Engineer: The target is a SmpA/OmlA domain-containing lipoprotein from Sphingomonas: MRRLLITLPLFVAACTAPRPVVETPKPAEQVPAQRGDLIGLSTEEIGVRFGRPDLTVAEGPGTKVQYRSRSCVLDLYLYVAPSGQGAPRVTHVDARTPAGDVTDIAGCEAAIDAR

The starting design is a 76-residue minibinder: ARRLVRRMFKRIIYYFKNSKTVSPEVLRVLERELEKMASFIDPEALKELIEELRNGKLSSKEVGDALEEFYKKYVA

A model of the two together, with the target as the first chain:
């Protein structure tokens, strides 16, 4: 009939006991681990949040992606894992004012979000 | 705050309509960005959107279309 009631067989507990996987930092990059919400993201993942970068350039074995706002410039440095597999991922983030002074990374992220 | 949410949504819609593929990693970032907006949007509608994105095996264009439809109904 048109309005089929589906009785929920729900329960819970035993069907899947998903063990929470504690995500640990990968030891693959031996540069001192910078923490932050951008660390570990690929260019595509960054693009979901910030859109198209203002600049993308190769820098040695890595890639620099840059986003600009009126108040700051955010630089993201991406490298392929040492295994050589997978997409390059952010290992370091730098935020500076247009004058070149170091500034707060989270504040710069917010400024780029709002652009 | 409401203006910021609209701009973030429009930027995300544009991104997906202009991308070729979508991966589980990209969708996790999308879900995280959507959850930042949860206090400004009907939470049940947002949960339903996230479930559709997670389970629907949508192309990038279909993700963009779903986001745009949601935007027009709940955000704009």
């Amino acid at each position: 009939m048109r309005r089929l009631l589906i009785t929920l067989p729900l329960f819970v507990a035993a069907c899947t006991a998903p063990r929470p996987v504690v995500e640990t930092p990968k030891p693959a990059e031996q540069v001192p681990a910078q923490r932050g919400d951008l660390i570990g993201l690929s260019t595509e993942e960054i693009g979901v949040r910030f859109g198209r970068p203002d600049l993308t350039v190769a820098e040695g074995p890595g890639t620099k992606v840059q986003y600009r706002s009126r108040s700051c410039v955010l630089d993201l440095y991406l490298y392929v894992a040492p295994s050589g597999q997978g997409a390059p991922r952010v290992t370091h983030v730098d935020a500076r004012t247009p004058a070149g002074d170091v500034t707060d990374i989270a504040g710069c992220e917010a400024a780029i979000d709002a652009r | 705050a409401r203006r910021l949410v609209r701009r973030m949504f429009k930027r995300i819609i544009y991104y997906f309509k202009n991308s070729k593929t979508v991966s589980p990693e990209v969708l996790r970032v999308l879900e995280r960005e959507l959850e930042k907006m949860a206090s400004f949007i009907d939470p049940e509608a947002l949960k339903e959107l996230i479930e559709e994105l997670r389970n629907g095996k949508l192309s990038s264009k279909e993700v963009g279309d779903a986001l745009e439809e949601f935007y027009k109904k709940y955000v704009a």

Where do they meet?

Analyst: The site is mostly helical, spanning target residues T43 to R52 and I112 to R115. On the binder's first helix, R7, R11 and Y15 hydrogen-bond to the target's backbone, while L4 and F16 add packing. Its second helix lies against target E44, E45, V48 and R49. All structures and outcomes here are model predictions, not measurements, and real binding may differ.

Engineer: Each step makes swaps in the template, the best binder so far. What does E33D+K36Y do?

Analyst: It scores far below the starting design. In the template, binder E33 rests against target R49 near the like-charged D113, and binder K36 sits near the positive R49. Aspartate shortens one side chain and tyrosine makes the other bulky and neutral. The variant has no reliable docked structure, so neither swap can be singled out.

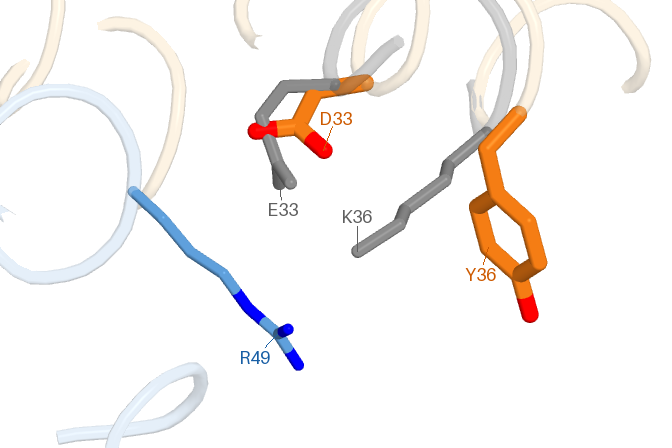
E33D+K36Y laid onto the template's pose near target R49, with old side chains gray, new ones orange and target residues blue. These views use one predicted model apiece and draw its polar contacts as dashes; the text goes by what most predictions agree on, which may be fewer bonds.

Engineer: And E33S+K36P, at the same positions?

Analyst: Predicted binding is greatly reduced, again without a trustworthy placement. Serine may be too short to keep the contact with target R49, and proline tends to disrupt helices. Either could be responsible.

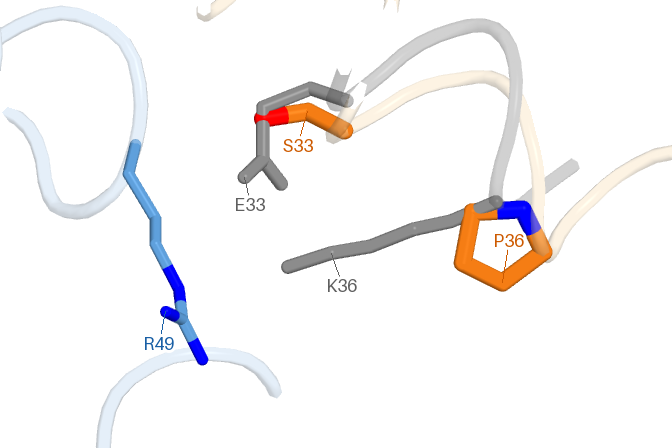
E33S+K36P beside target R49.

Engineer: What about Y15F+E25F?

Analyst: The pair is computed to be strongly unfavorable. Binder Y15 lies on target G47 and V48 and hydrogen-bonds to the backbone of E44, while binder E25 touches target E45. The swaps remove a hydroxyl and replace an acid with a hydrophobic ring, but the resulting complex is too uncertain to show which matters.

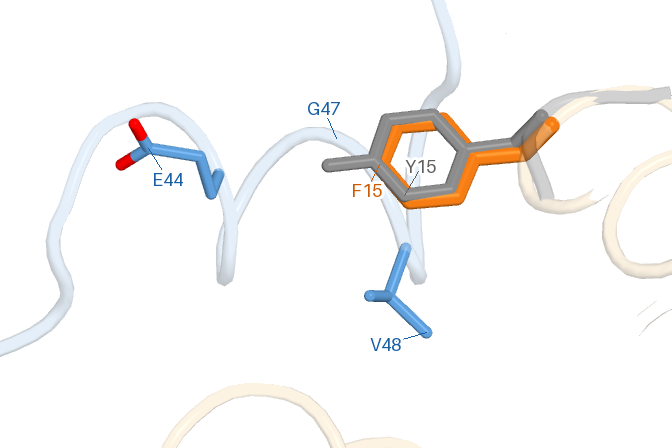
Y15F with target E44, G47 and V48.

Engineer: How does R7Y fare?

Analyst: It scores far below the template. Binder R7 hydrogen-bonds to the backbone of target A114, and the tyrosine variant finds no dependable binding position. A rigid ring probably cannot match arginine's flexible reach and hydrogen-bond donors.

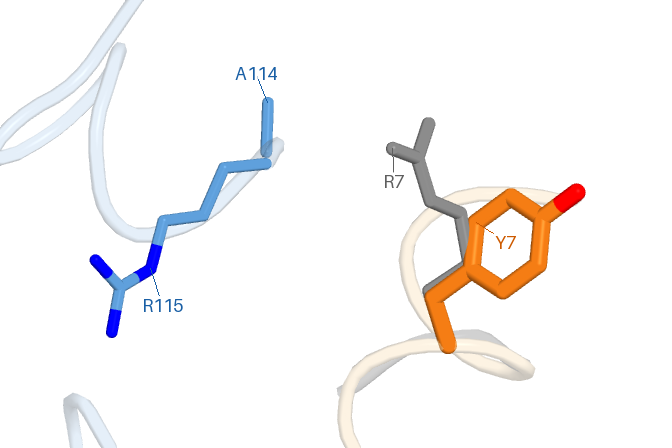
R7Y laid onto the template's pose, near target A114 and R115.

Engineer: And Y15E?

Analyst: Predicted binding is sharply reduced, and the docking becomes uncertain. Glutamate removes the ring covering target G47 and V48 and would put a negative charge on that nonpolar patch, near target E44. Both plausibly hurt.

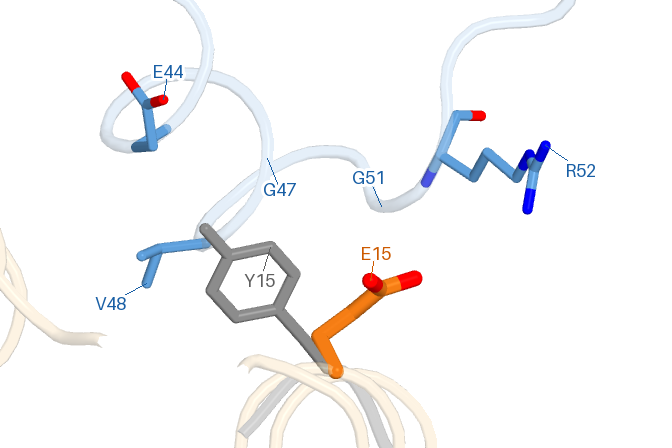
Y15E laid onto the template's pose, among target E44, G47, V48, G51 and R52.

Engineer: What happens with M8K?

Analyst: It is computed to be favorable and becomes the template. Methionine in the binder's first helix only grazes target D113, whereas lysine forms a salt bridge with it. Binder R11 also gains packing on target F50, though it comes near the positive R115, and binder L30 reaches target V48. The complementary charge may help seat both helices.

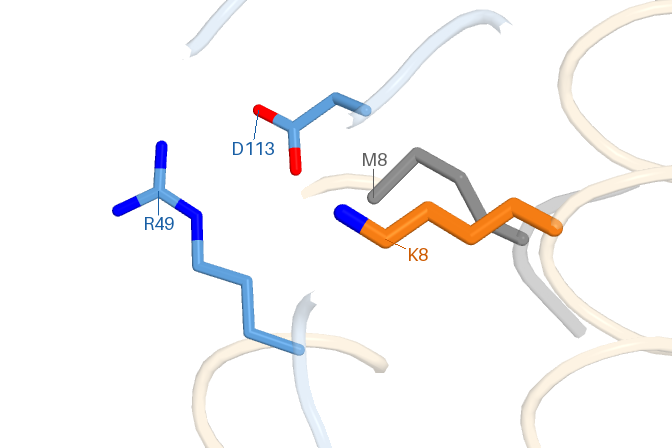
M8K with target R49 and D113.

Engineer: With K8 in place, what does Y15F+S39A do?

Analyst: Predicted binding is essentially unchanged, so the template stays. Binder F15 loses the backbone hydrogen bond and the contact with target G51, but lies against E44, G47 and V48. Binder position 39 has no lasting contact either way, and binder L30 leaves target V48. The hydroxyl seems dispensable here, which casts suspicion on E25F in the earlier pair, although that template differed.

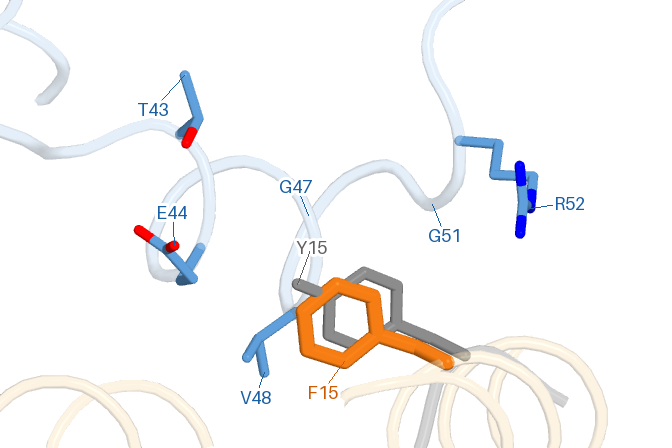
Y15F with target E44, G47, V48 and G51.

Engineer: What about R11L?

Analyst: That swap is computed to be highly unfavorable. Leucine keeps the packing on target F50 and G51 but cannot make arginine's hydrogen bonds to the backbone of R49 and D113. Binder K8 trades its salt bridge for the target's R49 backbone, and binder L30 loses target V48. A new salt bridge from binder E33 to target R49 does not compensate, suggesting that position 11 needs polar anchoring as well as packing.

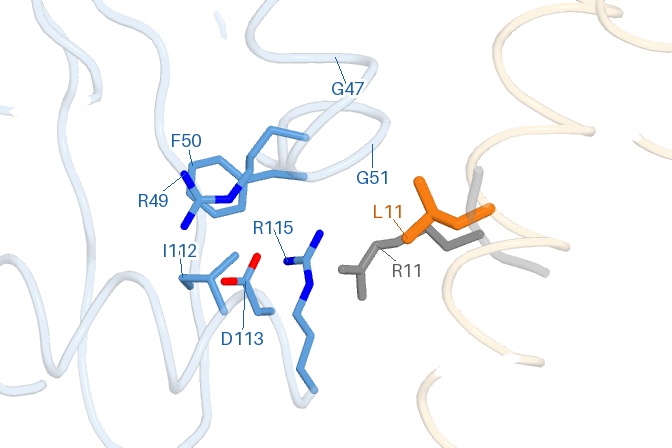
R11L with target R49, F50, G51, D113 and R115.

Engineer: And T21H+V26R?

Analyst: The variant scores far below the template. Binder loop position 21 stays clear of the target, while R26 keeps valine's packing on target E44 and adds a salt bridge. Binder E25 gains a hydrogen bond to target S42. However, the binder loses K8's salt bridge, Y15's hydrogen bond and L30's packing. The long arginine may shift the interface, though the swaps are not separated.

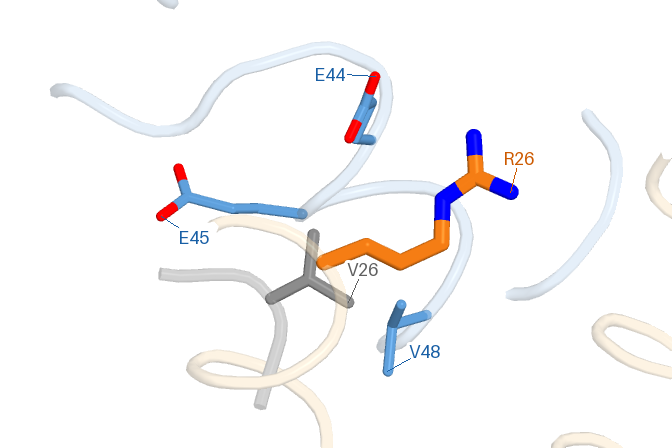
V26R with target E44, E45 and V48.

Engineer: How does Y15F+V22A compare?

Analyst: It scores about level with the template. Binder F15 again covers target E44, G47 and V48 without the hydrogen bond. Neither valine nor alanine at binder loop position 22 holds a contact, and binder E25 loses its touch on target E45 at no evident cost.

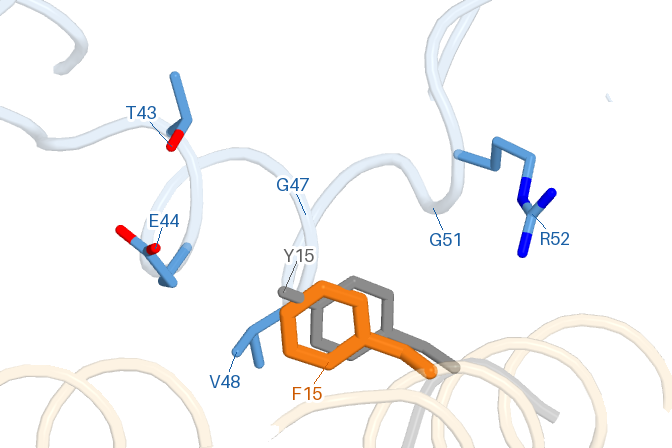
Y15F near target E44, G47, V48 and G51.

Engineer: What does R3N do?

Analyst: Predicted binding is about unchanged. Binder position 3 engages the target with neither side chain, so its charge seems to matter little. Binder R11 loses its packing on target F50, with no clear effect.

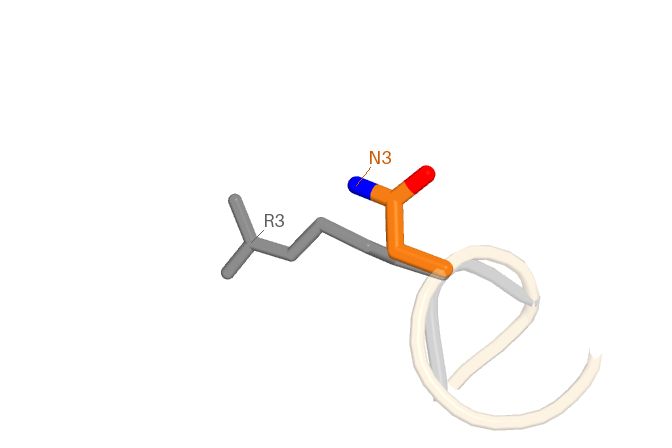
R3N, with no target residue close enough to be drawn.

Engineer: And Y15F+K36T?

Analyst: This pair scores below the template. Binder F15 packs as in the neutral steps, while T36 has no regular contact and removes lysine's like-charge approach to target R49. That should relieve repulsion, so the contacts do not explain the drop. Threonine's poorer fit in helices is one possibility, though K36T is not tested alone.

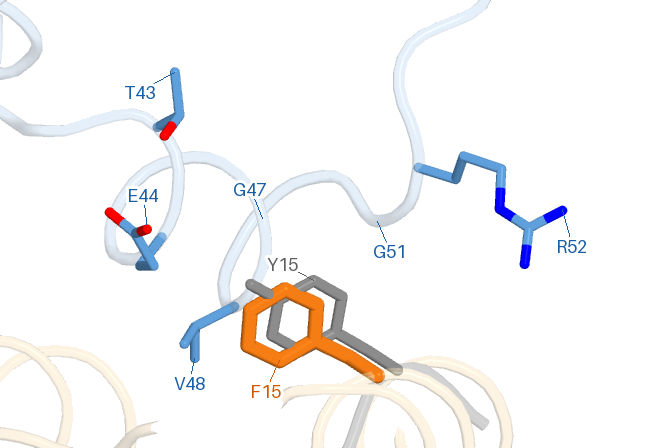
Y15F beside target E44, G47, V48 and G51.

Engineer: What happens with I12A?

Analyst: Predicted binding is heavily reduced. Binder I12 only brushes target V48, and alanine loses that touch. So small a contact hardly accounts for the result, but isoleucine's bulk may support the binder's helices around V48.

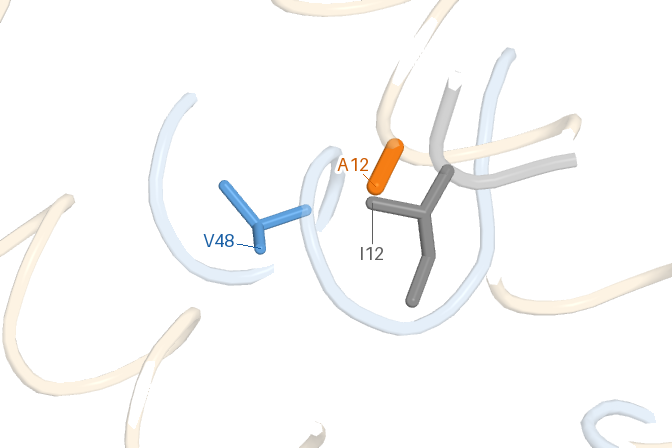
I12A beside target V48.

Engineer: What about Y15F+E44K, changing the binder's own E44?

Analyst: The computed effect is neutral. Binder position 44, in the third helix, stays away from the target with either charge. Binder F15 once more trades the hydrogen bond to target E44 for packing on it, while keeping G47 and V48.

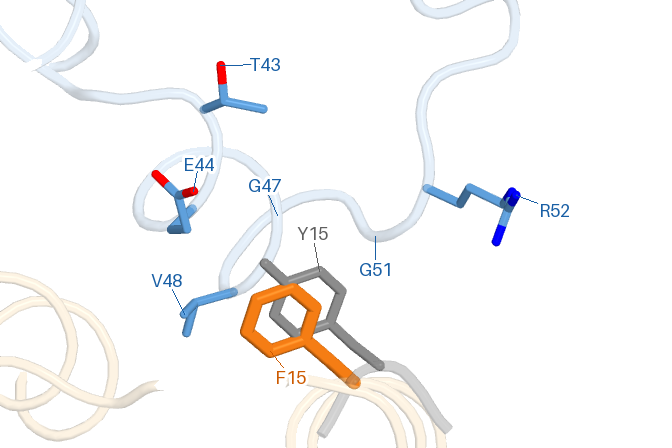
Y15F with target T43, E44, G47, V48, G51 and R52.

Engineer: And I12F+E33D?

Analyst: Together they are computed to be very unfavorable, leaving no credible bound arrangement. Phenylalanine could crowd the space beside target V48, and aspartate could fall short of target R49. Every variant altering binder E33 fares badly, but each carries another swap, so its role remains uncertain.

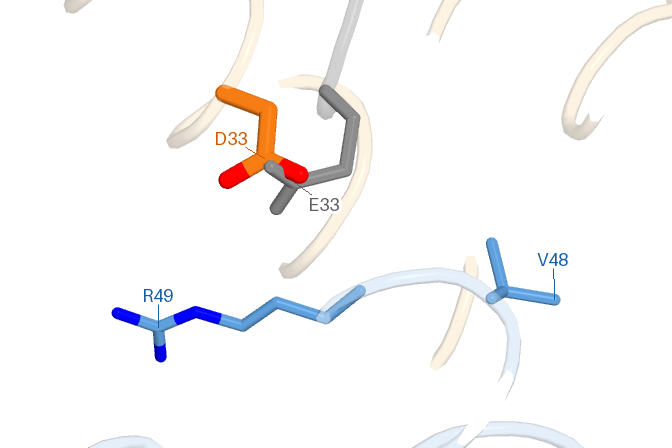
E33D with target V48 and R49.

Engineer: How does R7E fare?

Analyst: It scores far below the template. Glutamate loses the hydrogen bond to the backbone of target A114 and makes no lasting contact. Binder R11 also lets go of target F50 and the R49 backbone, and a new salt bridge between binder E33 and target R49 does not make up for it. Alongside R7Y, this suggests position 7 needs a long hydrogen-bond donor.

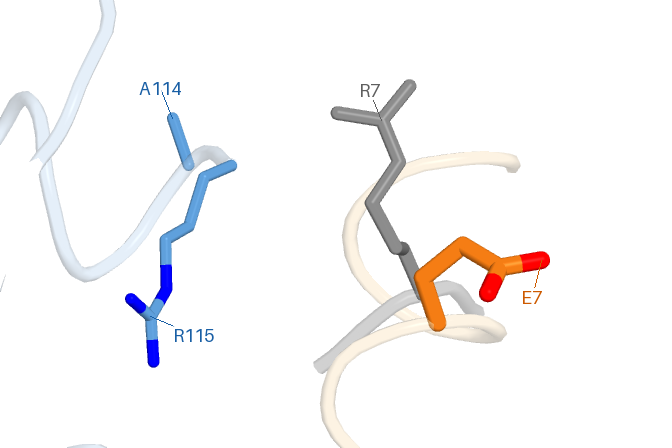
R7E with target A114 and R115.

Engineer: What does A1S+Y15W do?

Analyst: Predicted binding is improved, and this becomes the template. Binder position 1 stays out of contact. Binder W15 gives up the hydrogen bond to target E44 but covers G47, V48 and G51 and extends to R52. Glycines leave the backbone exposed for a broad ring to lie on, so tryptophan is the likelier contributor, although it is not tested alone.

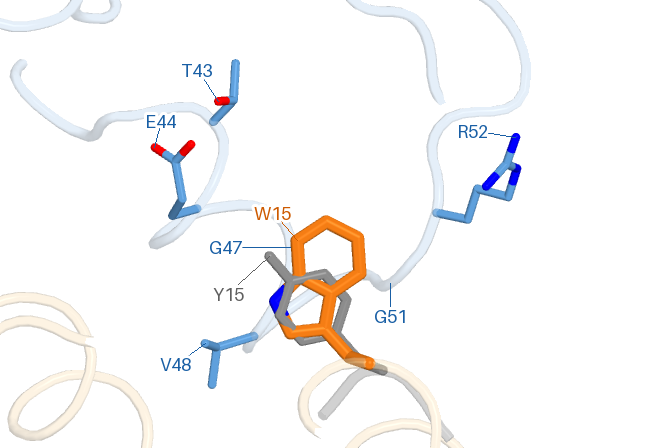
Y15W with target E44, G47, V48, G51 and R52.

Engineer: And R11D on that template?

Analyst: It is computed to be unfavorable. Binder R11 here lies on target F50 and G51 and hydrogen-bonds to the backbone of D113 and R115. Aspartate keeps none of this, and binder R7 loses its bond to target A114. New contacts from binder L4 to target A114 and binder K8 to the target's R49 backbone do not compensate. Arginine's reach and donors apparently outweigh its proximity to the positive target R115.

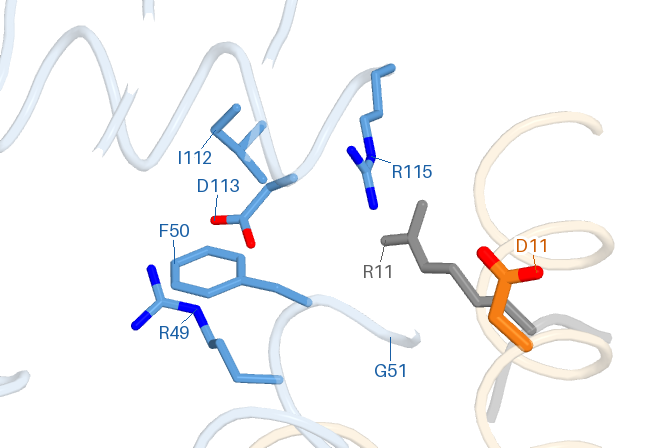
R11D with target F50, G51, D113 and R115.

Engineer: Which design comes out best overall?

Analyst: The one carrying A1S+M8K+Y15W, which scores far above the start and has a confidently predicted interface: SRRLVRRKFKRIIYWFKNSKTVSPEVLRVLERELEKMASFIDPEALKELIEELRNGKLSSKEVGDALEEFYKKYVA

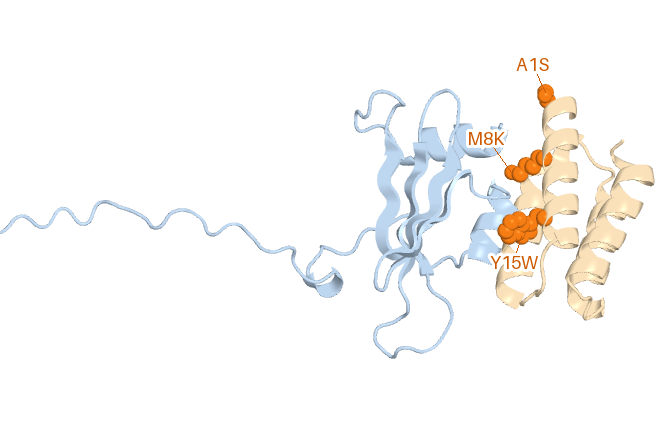
The final complex, with the target pale blue, the binder pale orange and side chains that differ from the start as orange spheres.

Engineer: So what does this target want from a binder?

Analyst: The predictions favor arginines at binder positions 7 and 11, donating hydrogen bonds to the target's backbone from D113 to R115. They favor an aromatic ring at binder position 15, over target G47, V48 and G51, with tryptophan in the best design and tyrosine's hydroxyl apparently optional. Lysine is preferred to methionine at binder position 8, although its salt bridge to target D113 is not a steady feature of the final complex.

The best model also keeps the binder's hydrophobic I12, F16, V29 and L30 around target V48. On paired-swap evidence only, binder E25, V26, E33 and K36 are safest left alone. The predictions argue against acids at binder positions 7, 11 and 15, against shrinking I12, and against accepting a new salt bridge at the expense of backbone hydrogen bonds and packing.